Reading the interface of a minibinder against a Taibaiella lipoprotein

Target, a Taibaiella lipoprotein or one domain of it: MLNVKGSFIVFVAALSLASCQPTKDDYRKDFVKGCVNRYAKDSSVASVPGRKLVEEYCNCVGDNLNAQMDASQWRTFNKSDDTSMSKYQSYIRPCREDFERKKVLLPRE

Starting binder, 63 residues: NASDRAEYERQLIDRVVELARPDEVGQRIENAMALYRLLFGDEPRAQRRFRRRLERRLREKAA

Computed backbone of the complex, before any changes:
Amino acid sequence: MLNVKGSFIVFVAALSLASCQPTKDDYRKDFVKGCVNRYAKDSSVASVPGRKLVEEYCNCVGDNLNAQMDASQWRTFNKSDDTSMSKYQSYIRPCREDFERKKVLLPRE
Amino acid sequence: NASDRAEYERQLIDRVVELARPDEVGQRIENAMALYRLLFGDEPRAQRRFRRRLERRLREKAA
């Protein structure tokens, strides 16, 4: 008689491997988290309105990049230096300009 | 709370008035309204009242 338990274990292992691969949305979430964290010690955005503005900015960039990239392109982007960012600059720049225009309106300390 | 909100509204208006230049005033108003909505949500009556206060202050500065 065949060992059904052995076949079952192999099948379960294959399913586990498939469920572990990051999606493009997972990369976007990690990008946004890292983006927000870069402002953690920036006093110019430390206020409640400032923190909300940083989140808006980081999500704007993350969403624009996620519309242009699949998971493989996200991995390449994450490994890249400043020169590969120029390729996506047209998607980032509107978010940054909007952020800067609103940032000057934040309350002074 | 209500006193914190009133303070932020004053600070936002004061900042726009401080930075206003004739060729930028429209953009400053729209950026202020976007920030107001981010802070306080989509409250149409409150937004209209705030915008009217802001525009009044800007007219006073221009006079």
């Amino acid at each position: 008689m065949l060992n059904v338990k052995g076949s079952f274990i192999v099948f379960v292992a294959a399913l586990s491997l498939a469920s572990c691969q990051p999606t493009k949305d997972d990369y976007r979430k990690d990008f946004v988290k890292g983006c927000v964290n870069r402002y953690a010690k920036d006093s110019s955005v430390a206020s409640v309105p400032g923190r909300k503005l940083v989140e808006e900015y980081c999500n704007c960039v993350g969403d624009n990049l996620n519309a242009q990239m699949d998971a493989s392109q996200w991995r390449t982007f994450n490994k890249s230096d400043d020169t590969s960012m120029s390729k996506y600059q047209s998607y980032i720049r509107p978010c940054r300009e909007d952020f800067e225009r609103k940032k000057v309106l934040l309350p002074r300390e | 709370n209500a006193s914190d909100r009133a303070e932020y509204e004053r600070q936002l208006i004061d900042r726009v008035v401080e930075l206003a230049r004739p060729d930028e005033v429209g953009q400053r108003i729209e950026n202020a309204m976007a920030l107001y909505r981010l802070l306080f949500g989509d409250e149409p009556r409150a937004q209209r009242r705030f915008r009217r206060r802001l525009e009044r202050r800007l007219r006073e500065k221009a006079a």

The target site comprises helical residues V48, P49, K52, L53, E56, R101, K102, V104 and L105, and the loop L106, P107, R108 and E109. The binder meets it with helices 1 and 2. Every structure here is modelled, and every effect on binding comes from a computed interface score rather than an experiment.

Changes are always to the binder. Each mutant is compared with the working design, initially the starting binder, and replaces it only if superior by the score.

1. Q: Binder R15, on helix 1, hydrogen-bonds to the backbone of target V104 and rests against L105, near the like-charged R108. On helix 2, N31 contacts target R101 and A32 grazes L105. What does R15Y+N31V+A32G do? A: Predicted affinity decreases sharply, and the mutant cannot be placed reliably. Losing arginine's hydrogen bond or loosening the helix with glycine could each contribute.

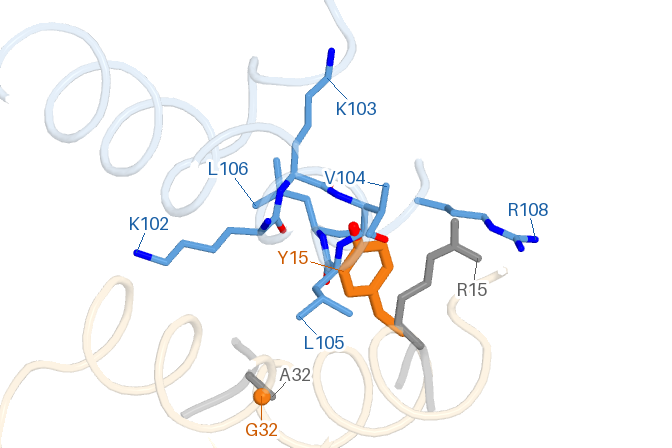
R15Y and A32G overlaid on the earlier pose near target V104, L105 and R108, with old side chains gray, new ones orange and target residues blue. Here and below, any dashes link polar atoms that lie close in one sampled model; a bond that most other predictions lack is treated as absent in the text.

2. Q: Binder A32 only brushes target L105. How does A32R fare? A: Predicted binding is greatly reduced. The binder adopts another pose, where R32 hydrogen-bonds to target S80 and the backbone of N78. The original arrangement may have no room for a long, charged side chain here.

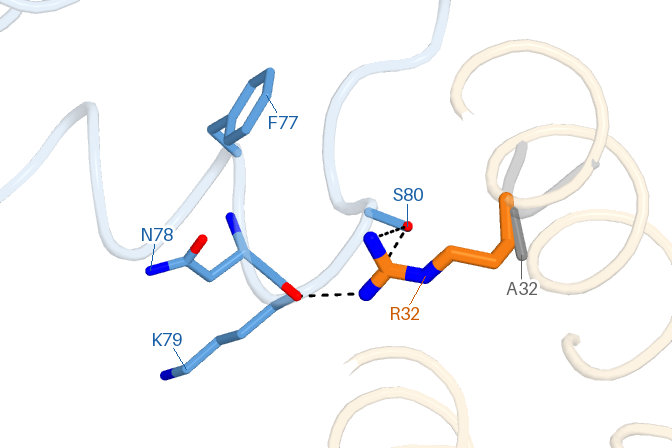
A32R by target N78 and S80, with the old binder overlaid on the mutant's pose.

3. Q: Binder R15 engages target V104 and L105, R28 on helix 2 skims both, and N31 meets R101. What follows from R15F+R28W+N31E? A: The mutant is far inferior by the score, with no dependable pose. Phenylalanine cannot donate R15's hydrogen bond, though the three effects are inseparable.

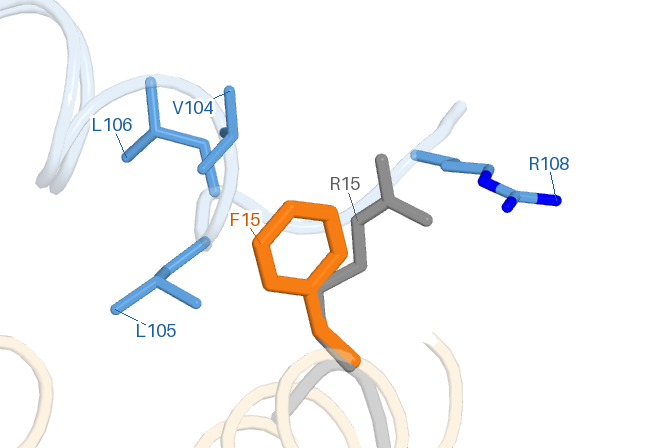
R15F overlaid on the earlier pose beside target V104, L105 and R108.

4. Q: Binder R15 bonds to the target's V104 backbone and lies against L105. What about R15K, which keeps the charge? A: Predicted affinity decreases. K15 still touches L105 and sits near R108, but the hydrogen bond is gone. Arginine's reach and broad guanidinium group seem to supply something that charge alone does not.

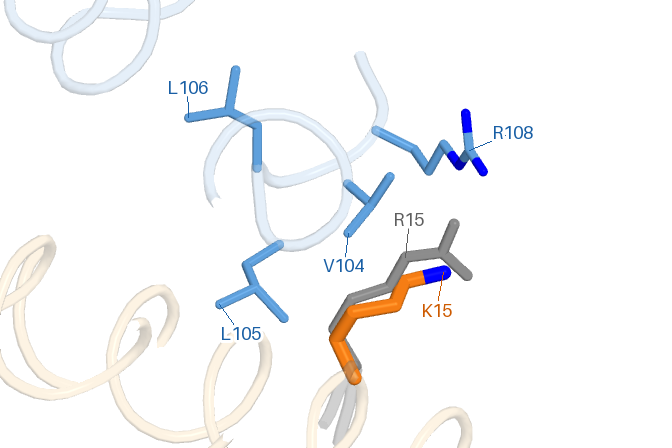
R15K with target V104, L105 and R108.

5. Q: Along binder helix 2, Q27 contacts target R101, while A32 and A34 lightly touch L105 and K102, respectively. What comes of Q27R+A32P+A34L? A: Predicted binding is much reduced, and the placement is uncertain. Proline may disrupt the helix, and R27 could repel R101.

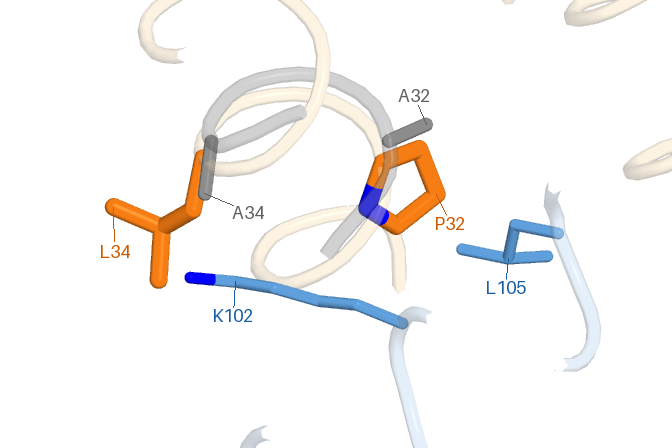
A32P and A34L near target K102 and L105.

6. Q: Binder E18 on helix 1 forms a salt bridge with target R108, Q27 meets R101, and L39 on helix 2 touches P49. How does E18Y+Q27Y+L39D compare? A: It is far inferior by the score and yields no trustworthy pose. It removes an ion pair and puts a charge where leucine met a nonpolar ring; either might be costly.

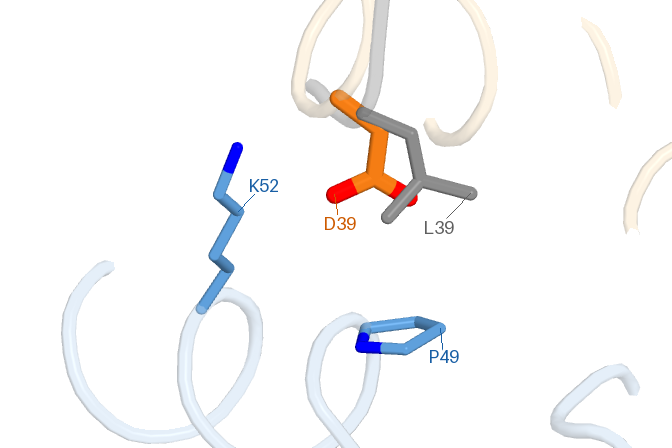
L39D overlaid on the earlier pose near target P49 and K52.

7. Q: Binder R15 engages target V104 and L105, N31 meets R101, and L35 on helix 2 also contacts L105. What happens with R15F+N31A+L35M? A: Predicted affinity decreases steeply, with no settled binding mode. Two contacts with L105 are altered together, and position 15 again loses its hydrogen-bond donor, so no single cause stands out.

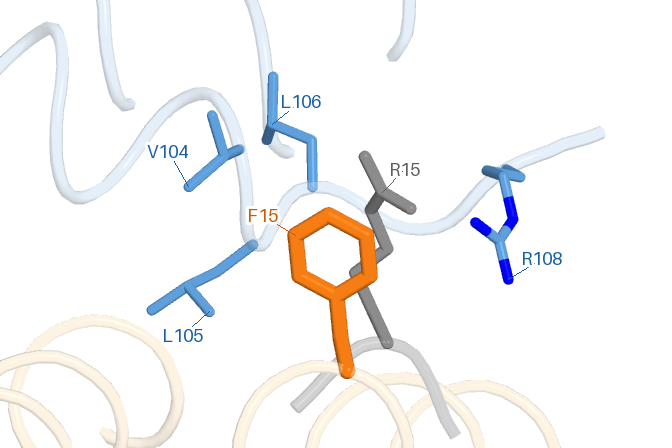
R15F beside target V104, L105 and R108.

8. Q: On binder helix 1, Y8 lies against target P49 and P107, and Q11 against P107; L39 also meets P49. What is the effect of Y8S+Q11L+L39Q? A: Predicted binding is greatly reduced, and the docking is unreliable. Proline rings suit aromatic and aliphatic partners, so small serine and polar glutamine may leave them poorly covered.

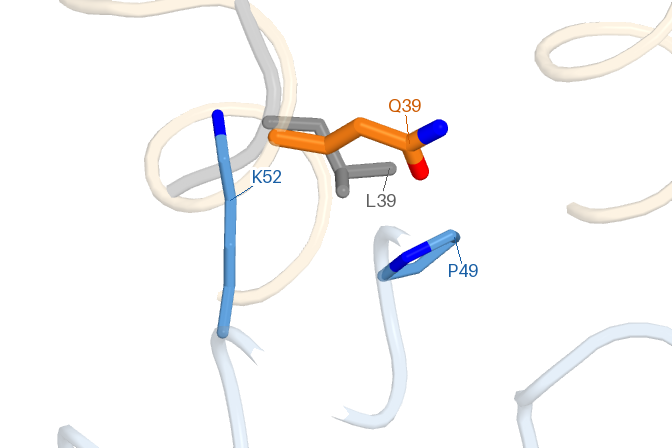
L39Q overlaid on the earlier pose by target P49 and K52.

9. Q: Binder Q11 touches target P107, L39 touches P49, and L38 on helix 2 lies across K52, L53 and E56. Where does Q11F+L38R+L39V land? A: Far below the working design by the score, without a credible pose. R38 could pair with E56 but might also repel K52, and the other two changes cloud any explanation.

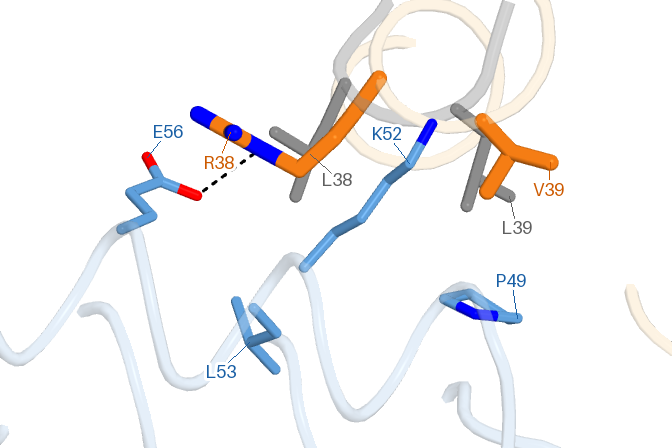
L38R and L39V with target P49, K52, L53 and E56.

10. Q: Binder Y8 and Q11 share target P107, Y8 also reaches P49, and E18 pairs with R108. What does Y8R+Q11L+E18K bring? A: A large decrease in predicted affinity, with the binder's position unresolved. Losing the aromatic ring and turning attraction to R108 into repulsion are both plausible causes.

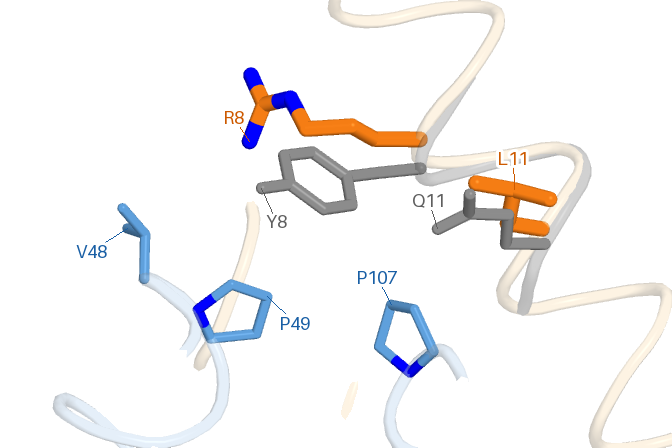
Y8R and Q11L overlaid on the earlier pose near target V48, P49 and P107.

11. Q: On binder helix 1, V16 meets target L105 and L19 meets V104; on helix 2, Q27 contacts R101. How does V16L+L19N+Q27E perform? A: Predicted binding is strongly reduced, and no convincing pose emerges. Asparagine may be too polar for V104, or leucine too bulky at 16, whatever E27 might offer R101.

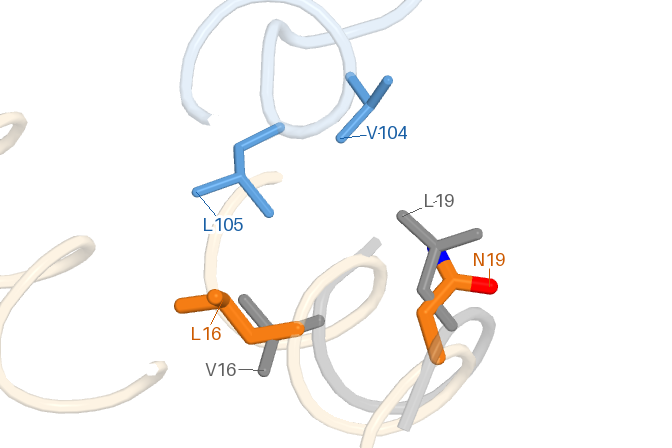
V16L and L19N beside target V104 and L105.

12. Q: Binder Q27 rests against target R101. What does Q27L do alone? A: It is inferior by the score. L27 makes no consistent target contact, suggesting that branched, nonpolar leucine suits this spot beside arginine less well than glutamine.

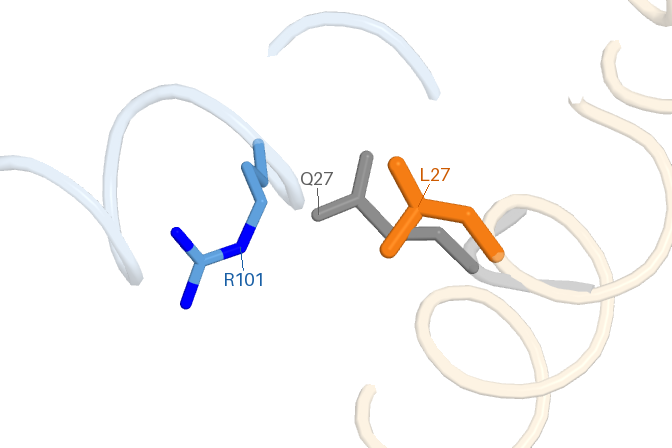
Q27L with target R101.

13. Q: Binder E18 pairs with target R108, L35 touches L105, and L39 touches P49. What results from E18I+L35A+L39M? A: Predicted affinity decreases greatly, and the model cannot seat the binder with confidence. The salt bridge becomes impossible, and alanine probably leaves a gap beside L105.

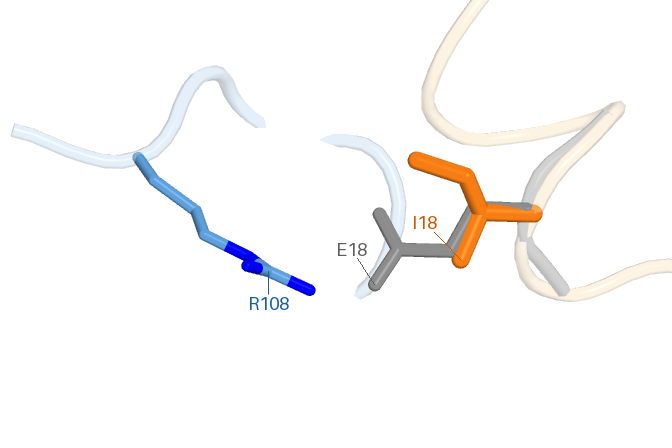
E18I overlaid on the earlier pose near target R108.

14. Q: Binder E7, on helix 1, has no consistent target contact. What does E7R do? A: Predicted binding is improved, and this mutant becomes the working design. R7 has no consistent contact in this model either, so the contacts do not explain the gain.

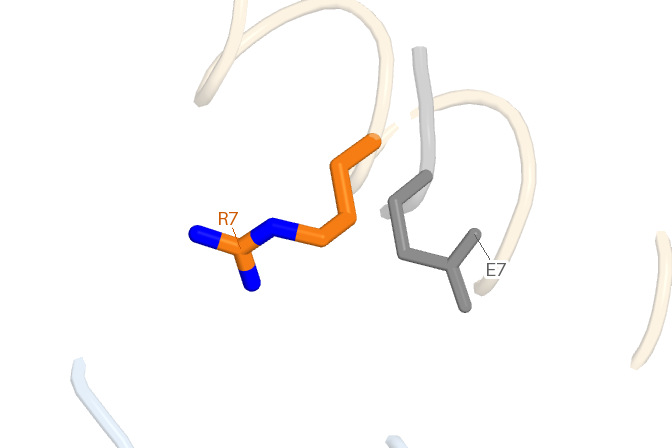
E7R, with no target residue close enough to be drawn.

15. Q: Binder L12 on helix 1 touches target L105, A34 grazes K102, and L38 spans K52, L53 and E56. How does L12M+A34G+L38V fare? A: Predicted affinity increases, and all three changes join E7R in the working design. M12 meets P107, G34 still grazes K102, and V38 keeps K52 and E56 but lets go of L53. Binder L35 picks up L53 and K102, while Q11 gains a hydrogen bond to the R108 backbone. Smaller side chains may let helix 2 settle closer, but no one change can be credited.

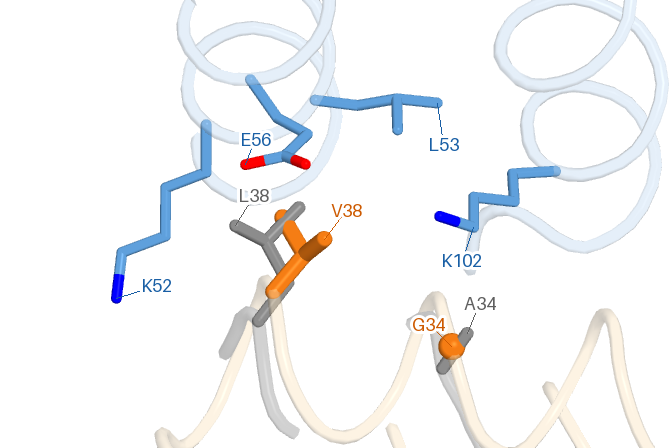
L38V and A34G with target K52, L53, E56 and K102.

16. Q: Binder Q11 now touches target P107 and bonds to the R108 backbone. What follows from Q11I? A: The mutant is far inferior by the score. I11 retains P107 but cannot make the hydrogen bond, and the contacts of M12 with P107 and L35 with L53 disappear too. The glutamine amide probably helps hold the target loop in register.

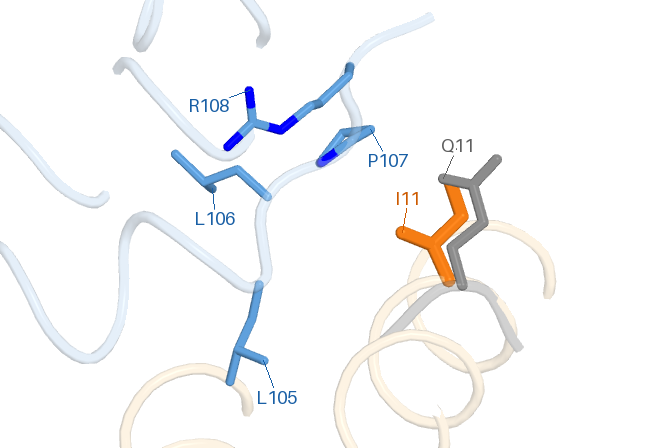
Q11I beside target P107 and R108.

17. Q: Binder R15 engages target V104 and L105, and N31 meets R101. L39 now contacts P49, K52 and P107, its backbone hydrogen-bonding to K52. What happens with R15M+N31D+L39Y? A: Predicted binding is greatly reduced. M15 keeps only L105, and Y39 touches just V48 and P49. D31 contacts K102 and forms a salt bridge with R101, but sits near the target's like-charged D98. Binder Q27 regains R101, while Y8 loses P49, Q11 its hydrogen bond, and L35 its contact with L53. The new ion pair apparently cannot offset these losses.

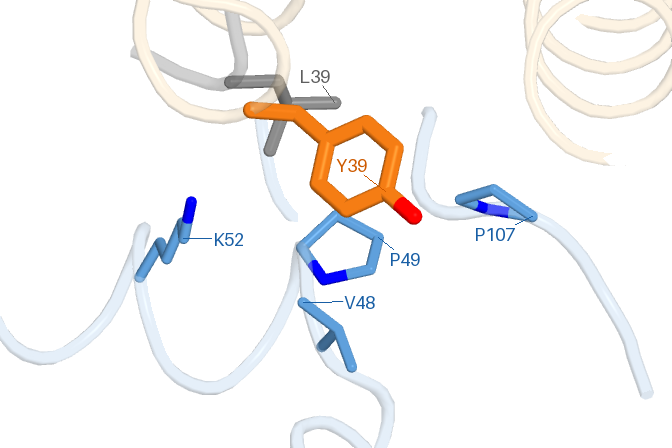
L39Y with target V48, P49, K52 and P107.

18. Q: Binder L35 nestles among target L53, K102, L105 and L106. How does L35M compare? A: Predicted affinity decreases sharply. M35 touches the same four residues, yet Q11 loses its hydrogen bond, M12 loses P107 and V16 loses L105. Methionine's longer, unbranched shape may shift the binder enough to loosen helix 1.

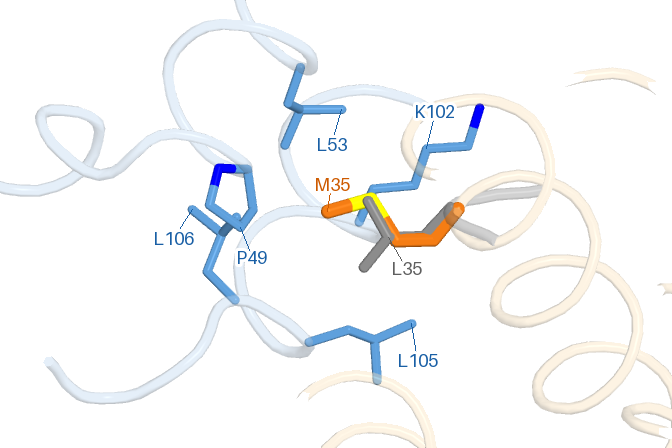
L35M among target L53, K102, L105 and L106.

The best design is mutant 15, carrying E7R+L12M+A34G+L38V: NASDRARYERQMIDRVVELARPDEVGQRIENAMGLYRVLFGDEPRAQRRFRRRLERRLREKAA

It is far superior to the start by the score, and its interface is predicted with confidence. In its final model, R7 also hydrogen-bonds to the target's R108 backbone, while the E18 salt bridge and the Q27 contact are absent.

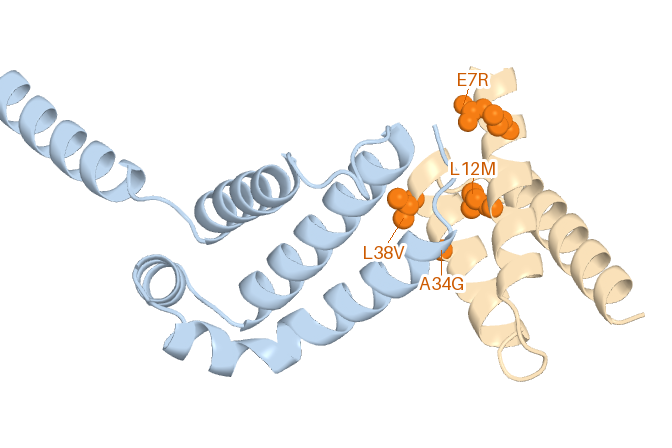
The whole final complex, target pale blue and binder pale orange, with side chains that differ from the start as orange spheres.

The predictions favor a nonpolar core bordered by hydrogen bonds to the target backbone. At the core, binder position 35 prefers leucine to methionine against target L53, K102, L105 and L106. Binder V16 and L19 cover target L105 and V104, while Y8, M12 and L39 cover the P49 and P107 patch, though none of these five is tested alone. At the border, the favored donors are arginine at 15 for target V104, and glutamine at 11 and arginine at 7 for R108. Glycine at 34 and valine at 38 are supported only together with M12.

The predictions disfavor lysine at 15, isoleucine at 11, leucine at 27 and arginine at 32, which relocates the binder. Aromatics at 15 and polar residues at 19 or 39 also warrant caution, although they are tested only alongside other changes.